# Designing a minibinder against a Helicobacter DUF2018 protein

The target is a DUF2018 domain-containing protein from Helicobacter.

Target sequence: MDEDFSIEELAQQLVDTLSAALFFAGVKKHKIPQALEAYEKLLDDESFEQNEFYGLDEIIQAIKLLRQRHKEFFV

Starting binder sequence: SERERFERTARKVYEALAGKSPELAAMFAQAVEELRAAGRASPDPRLFRIAAKLFARYVKSQVKRGRLESLSRLFSRLLQ

Here is the predicted structure of the unmutated complex.
């Protein structure tokens, strides 16, 4: 973590890291903004709202669901 | 209703923290508000809206895992 750590830096790091994960999961580069929006809505899904954890397994599950619902975002 | 669902998640996290440490709960609430305020002042408010949801989910997971000291250090750095 950098010495200049701020709320703005945290926000940027969180979103950039997720964007990179989506890219390597196969999301077309120009669709990353739309994929981020859809991912945000998945976090509001009942299955994720009820889950007490949000770690690697849960993130992988969310990306798999994103692919099922939005095949058009992926190569 | 997306606002309502996020507010419900943030409230649950706040309540879980308050039951363990009112100070941590207050710091969490302040961090969420700073993210929202940064979003209102930003040319890219979507980034901060998404970040707030990711942050709340992360904190919820860490509270469930009992990692309160790590959260205290994180919140302290964020709120200096």
């Amino acid at each position: 973590m950098d010495e200049d750590f701020s709320i703005e830096e945290l926000a940027q790091q969180l979103v950039d890291t997720l964007s990179a994960a989506l890219f390597f999961a196969g999301v077309k580069k120009h669709k990353i903004p739309q994929a981020l929006e859809a991912y945000e809505k998945l976090l509001d899904d009942e299955s994720f709202e009820q889950n007490e954890f949000y770690g690697l397994d849960e993130i992988i599950q969310a990306i798999k669901l994103l692919r099922q619902r939005h095949k058009e975002f992926f190569v | 209703s997306e606002r309502e669902r996020f507010e419900r998640t943030a409230r649950k996290v706040y309540e879980a923290l308050a039951g363990k440490s009112p100070e941590l709960a207050a710091m969490f609430a302040q961090a969420v508000e700073e993210l929202r305020a940064a979003g209102r002042a930003s040319p890219d408010p979507r980034l901060f809206r998404i970040a707030a949801k990711l942050f709340a989910r992360y904190v919820k997971s860490q509270v469930k895992r009992g990692r309160l000291e790590s959260l205290s250090r994180l919140f302290s750095r964020l709120l200096q």

Every structure and change in binding described here comes from a computational model, with nothing measured.

## Acidic side chains and the surface around target Leu10

Does the binder's Arg49Tyr mutant retain less affinity than the starting design? Yes, it is predicted to retain less. Arg49, on binder helix 3, forms salt bridges with target Glu37 and Glu40, whereas tyrosine finds no steady partner. This acidic patch seems to want a positive charge, and the starting sequence remains the working design.

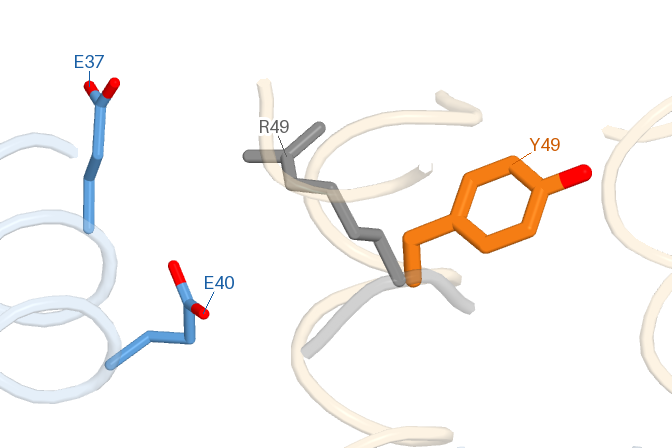
Binder edit Arg49Tyr beside target Glu37 and Glu40, with the old side chain gray, the new one orange and target residues blue. Dashes in these pictures mark polar contacts in a single prediction; the description keeps to bonds found in a majority of the models.

Which direction does binding move with Phe55Ile? Nowhere much; the prediction stays about flat. This helix 3 side chain trades packing on target Leu10 for packing on target Leu14. One hydrophobic contact plausibly replaces the other, and the working design keeps phenylalanine.

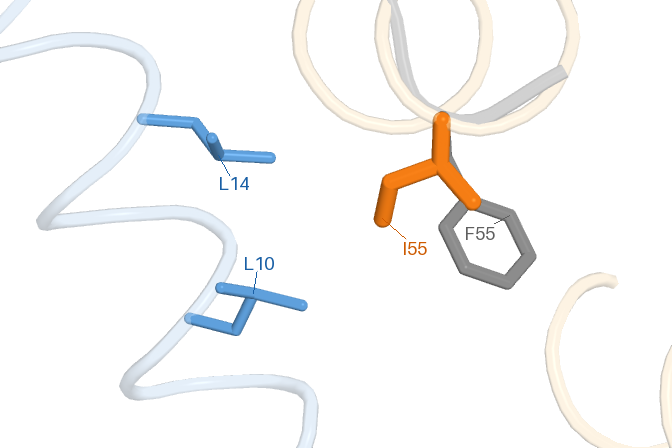
Phe55Ile beside target Leu10 and Leu14.

Is it true that Arg8Glu would impair recognition of the target? No, modelled recognition stays steady. Reversing this charge on binder helix 1 removes a salt bridge to target Glu49, which suggests that the bridge contributes little. The edit is not kept.

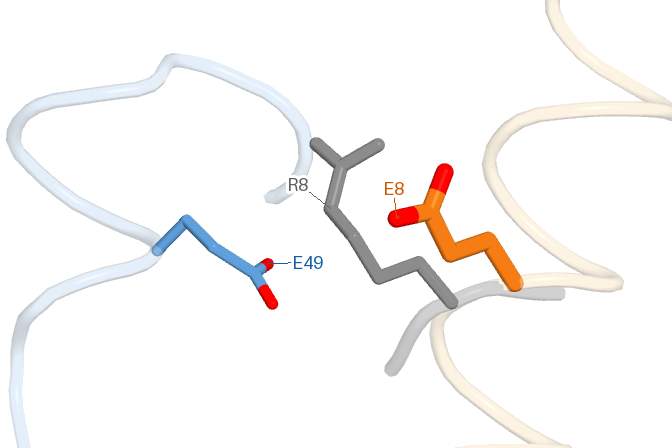
Arg8Glu with target Glu49.

True or false: Arg8Lys changes binding very little? True, by prediction. Lysine preserves the positive charge but also lets go of target Glu49, so the bridge again looks dispensable. Arg8 stays.

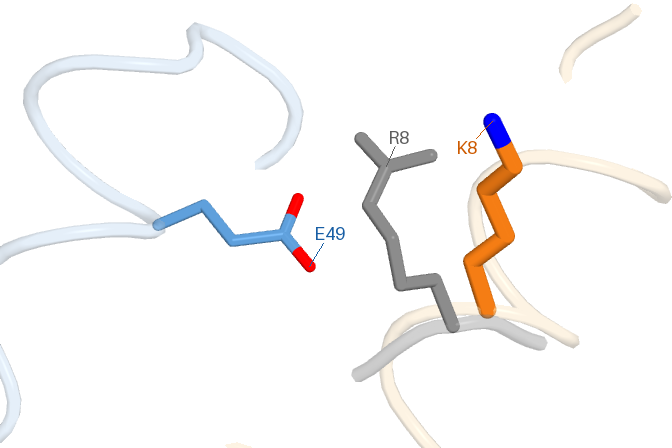
Arg8Lys with target Glu49.

Would you call Arg8Tyr with Leu78Phe a gain or a loss for binding? A predicted loss. Tyrosine gives up the bridge to target Glu49. On binder helix 4, Leu78 rests against target Phe5, Ile7 and Leu10, and phenylalanine loses the Ile7 contact. Since position 8 tolerates other replacements, a poorer fit at 78 is the likelier cause, though neither edit is tested alone.

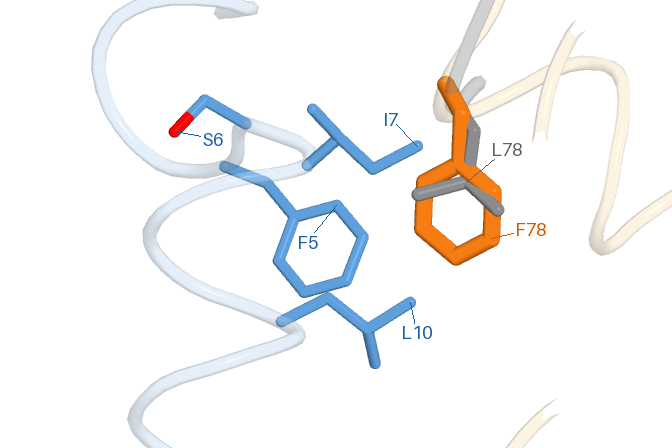
Leu78Phe among target Phe5, Ser6, Ile7 and Leu10.

What does Phe55Trp do to affinity? It lowers predicted affinity sharply. Tryptophan keeps the contact with target Leu10 and adds Leu14, so the contacts alone do not explain the drop. Given that isoleucine is tolerated here, the larger ring may crowd the interface.

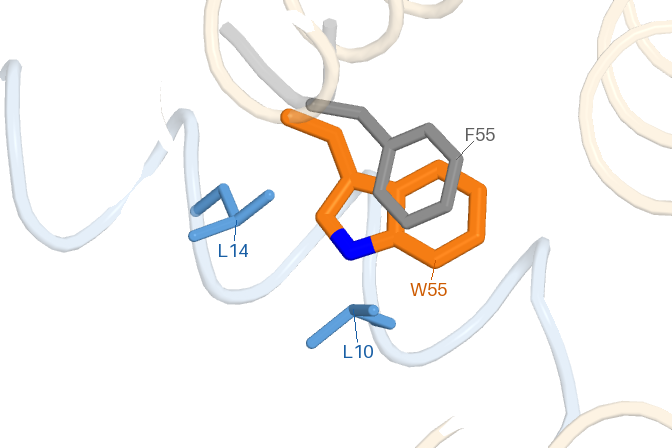
Phe55Trp beside target Leu10 and Leu14.

## Binder helix 3 and the neighboring helix 2

Does the mutant combining Arg49Tyr and Tyr58Phe retain less affinity than the working design? Yes, its computed affinity is lower. Binder position 49 again loses its bridges to target Glu37 and Glu40, while either ring at 58 only grazes target Tyr54. Arg49Tyr is unfavorable alone and probably accounts for this result too.

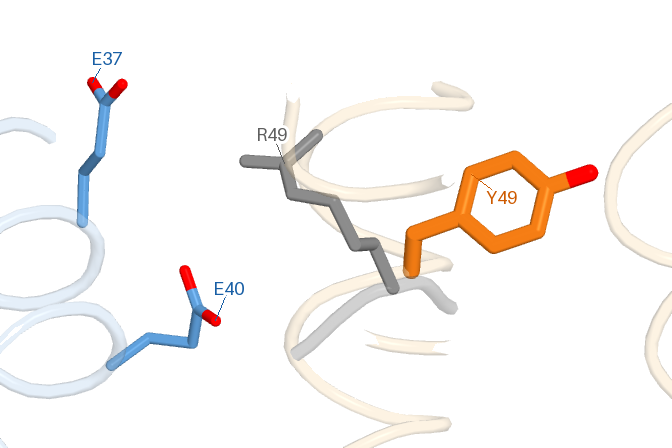
Arg49Tyr with target Glu37 and Glu40.

Which way does binding move with Glu34Phe and Leu54Trp together? Steeply downward, the model predicts. In the working design, Glu34 on helix 2 lies against target Ile7, and Leu54 on helix 3 nestles among target Leu14, Leu18 and Tyr54. The mutant cannot be placed reliably, so its contacts are unknown. Tryptophan may overfill that hydrophobic site, but either edit could be responsible.

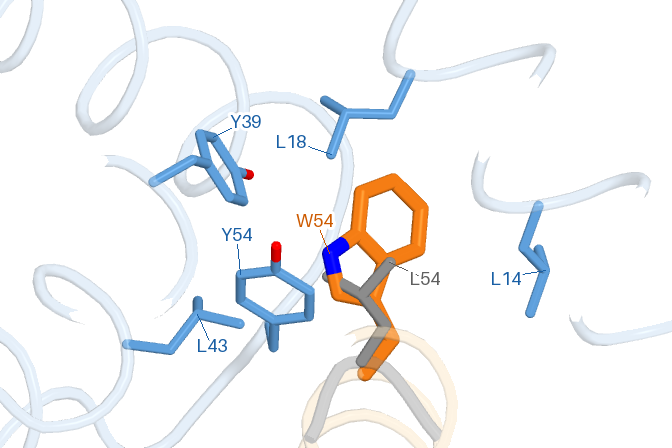
Leu54Trp with target Leu14, Leu18, Tyr39, Leu43 and Tyr54.

Ile50His with Leu78Trp would impair recognition: true? True, and severely in the prediction. Binder Ile50 normally meets target Val15, Leu36 and Glu40, while binder Leu78 covers target Phe5, Ile7 and Leu10. No trustworthy arrangement emerges for the mutant. A polar ring at 50 or excess bulk at 78 could each spoil the packing.

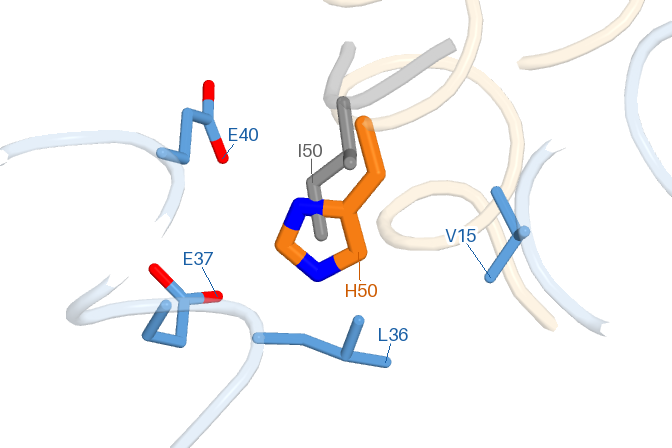
Ile50His with target Val15, Leu36, Glu37 and Glu40.

True or false: Arg46Lys leaves binding nearly unchanged? True, as modelled. Both side chains on helix 3 lean on target Glu37, and lysine adds a salt bridge to it. Surface charges pair in competition with water, which may be why the bridge brings no clear benefit. The working design keeps Arg46.

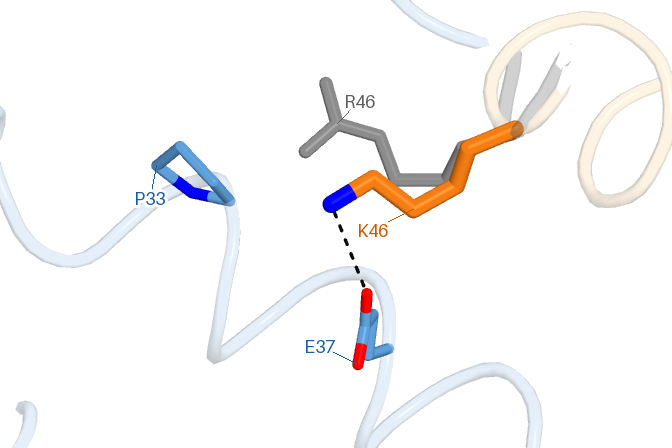
Arg46Lys near target Pro33 and Glu37.

Is Glu34Arg with Ala51Gly a gain or a loss, in your view? A large predicted gain, and both edits enter the working design. Binder Arg34 keeps the contact with target Ile7 and adds a salt bridge to target Glu8, putting a positive charge near an acid.

On helix 3, Ala51 rests on target Ala11, whereas glycine scarcely reaches it. Removing the methyl group may let the helices settle differently, since binder Leu35 now meets target Ala11 and binder Ala31 meets target Ile7. Both explanations are plausible, and neither edit can take the credit alone.

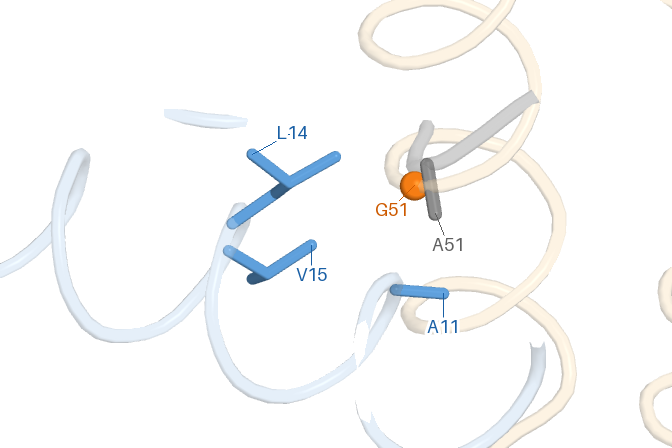
Ala51Gly opposite target Ala11, Leu14 and Val15.

What does Leu35Ala do to the affinity of this new working design? It is expected to lower it greatly. Leu35 on helix 2 spans target Ile7, Glu8 and Ala11, while alanine only brushes the first two. Binder Arg34 also slips off target Ile7, suggesting that leucine supports the packing around it.

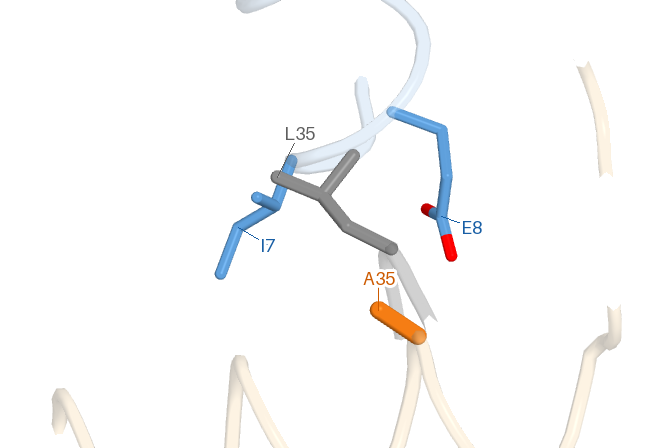
Leu35Ala near target Ile7 and Glu8, with the old binder laid onto the new pose.

Where does binding go with Ala31Leu? The prediction stays roughly level. Alanine at this helix 2 position already touches target Ile7, and leucine reaches no further partner. The extra bulk appears tolerated but unnecessary, so Ala31 stays.

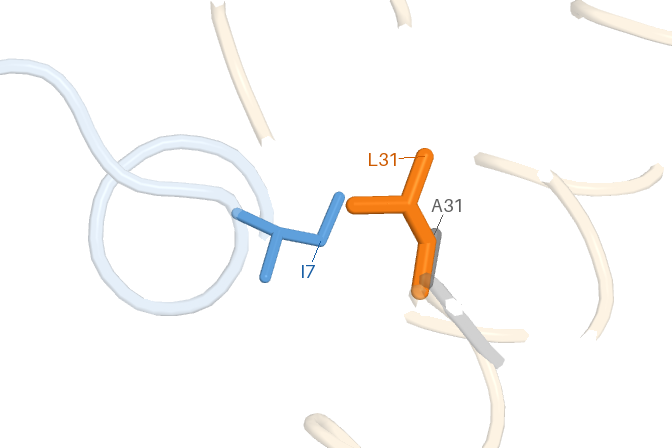
Ala31Leu beside target Ile7.

Which direction does binding take with Ile50Ala and Arg77Gln? Far downward, by computation. Alanine at binder position 50 still touches target Glu40 but loses Val15 and Leu36. Position 77 on helix 4 hardly reaches target Phe5 with either side chain. Lost hydrophobic packing at 50 is the likelier explanation, although the pair cannot prove it.

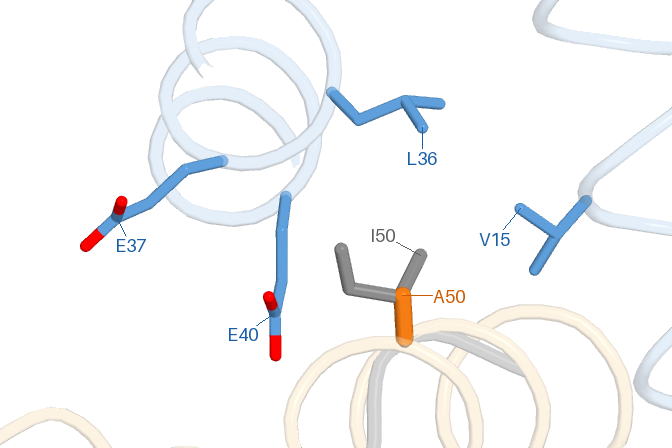
Ile50Ala with target Val15, Leu36, Glu37 and Glu40.

## The helix 1 edge and the hydrophobic center

Would it be true to say that Glu2Ala impairs recognition? No, predicted recognition improves, and the edit joins the working design. Glu2 on binder helix 1 has no steady partner by this stage, and alanine only skims target Glu40. In several earlier mutants, however, Glu2 sits close to target Glu37 or Glu40, so removing its charge may relieve repulsion.

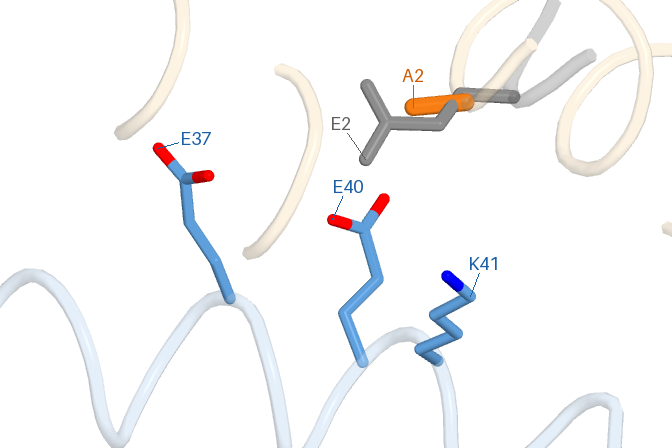
Glu2Ala near target Glu37, Glu40 and Lys41.

True or false: Leu54Lys with Lys60Ile changes binding very little? False; modelled binding deteriorates badly. Binder Leu54 now lies against target Leu14, Val15 and Leu18, and binder Lys60 hydrogen-bonds to the backbone of target Glu49. The model cannot settle on a placement for the mutant. Burying a charge at 54 is probably costly, and an isoleucine side chain at 60 cannot donate a hydrogen bond, so both may contribute.

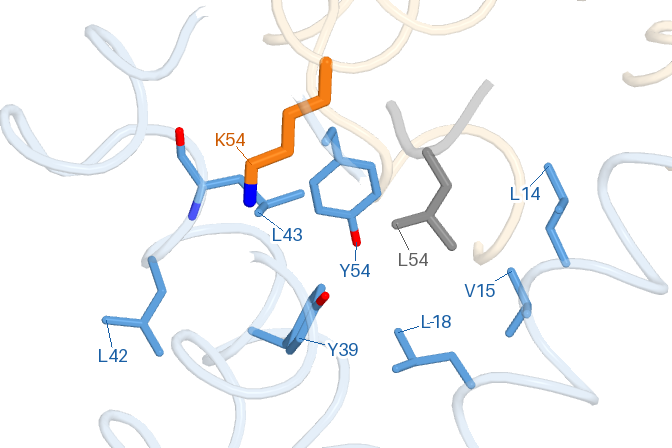
Leu54Lys near target Leu14, Val15, Leu18 and Tyr54, with the mutant laid onto the earlier design's pose.

Would you judge Leu54Ile a gain or a loss? A loss, according to the model. Isoleucine keeps target Leu14 but loses Val15 and Leu18. It matches leucine in size yet branches nearer the backbone, so this site appears to care about shape as well as hydrophobicity.

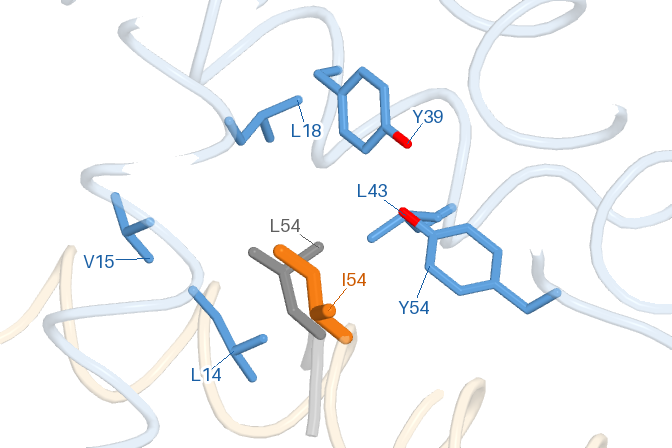
Leu54Ile near target Leu14, Val15, Leu18 and Tyr54.

## The target backbone around Phe5 and Phe48

What do Thr9Arg and Leu78Gln together do to affinity? They cut predicted affinity heavily. On binder helix 1, Thr9 makes only glancing contact with target Asp44, whereas arginine bridges to target Glu49 and hydrogen-bonds to the backbone of target Leu43. Binder Gln78 keeps leucine's neighbors and adds a hydrogen bond to the backbone of target Phe5.

These added contacts do not explain the loss. One possibility is that drawing a polar amide out of water and against target Phe5, Ile7 and Leu10 costs more than the new bonds repay, though Thr9Arg may share the blame.

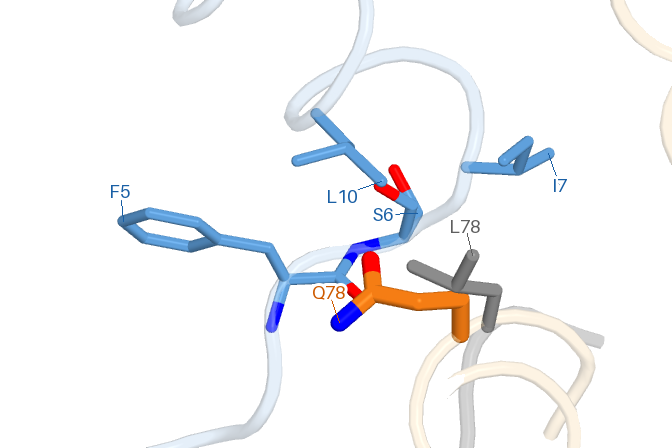
Leu78Gln among target Phe5, Ser6, Ile7 and Leu10.

Does the mutant with Leu35Val and Arg57Asn retain less affinity than the working design? Yes, far less is predicted. Valine keeps target Ile7 and Ala11 but loses Glu8. On helix 3, asparagine still meets target Tyr54 but lacks arginine's hydrogen bond to the backbone of target Phe48. Both replacements are shorter, and lost reach at either position could matter.

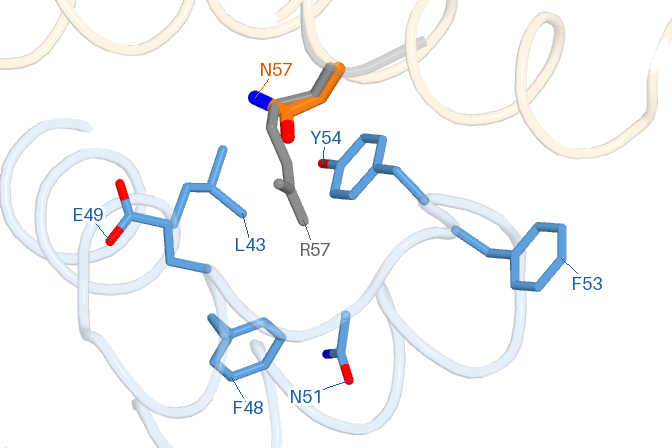
Arg57Asn near target Leu43, Phe48, Glu49 and Tyr54.

## The interface as a whole

The best design of the series carries Glu2Ala, Glu34Arg and Ala51Gly, and is predicted to bind far better than the start.

Final binder sequence: SARERFERTARKVYEALAGKSPELAAMFAQAVERLRAAGRASPDPRLFRIGAKLFARYVKSQVKRGRLESLSRLFSRLLQ

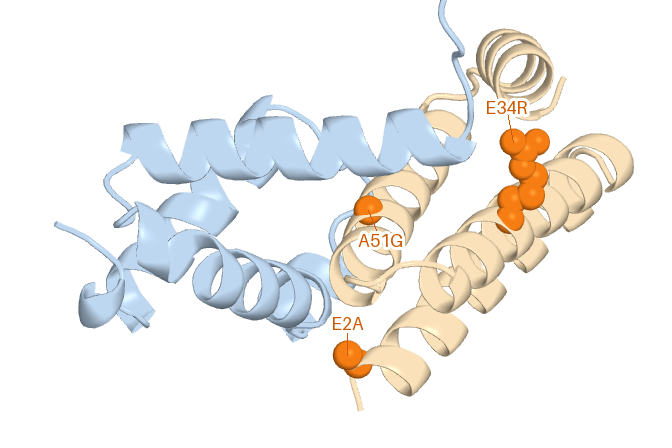
The final complex, with the target pale blue, the binder pale orange and side chains that differ from the start as orange spheres.

So what does this target want from a binder? The predictions favor a closely fitted hydrophobic center, with binder Leu35 against target Ile7 and Ala11, and binder Leu54 against target Leu14, Val15 and Leu18. Paired edits also support keeping binder Ile50 and Leu78 and, less directly, the long Arg57 and Lys60 side chains that reach the target backbone. Binder position 55 accepts phenylalanine or isoleucine.

Around that center, the predictions favor charges suited to an acidic surface: binder Arg49 facing target Glu40, a neutral alanine at binder position 2, and binder Arg34 facing target Glu8, accompanied by the binder's Gly51. Binder positions 8, 31 and 46 appear more forgiving.

They disfavor tryptophan at binder position 55, tyrosine at 49, and less reach at 35 or 54. Mutants that put polar or oversized side chains at 50, 54 or 78 also fare poorly, though always alongside another edit. In these models, suitable shape and charge count for more than simply adding contacts.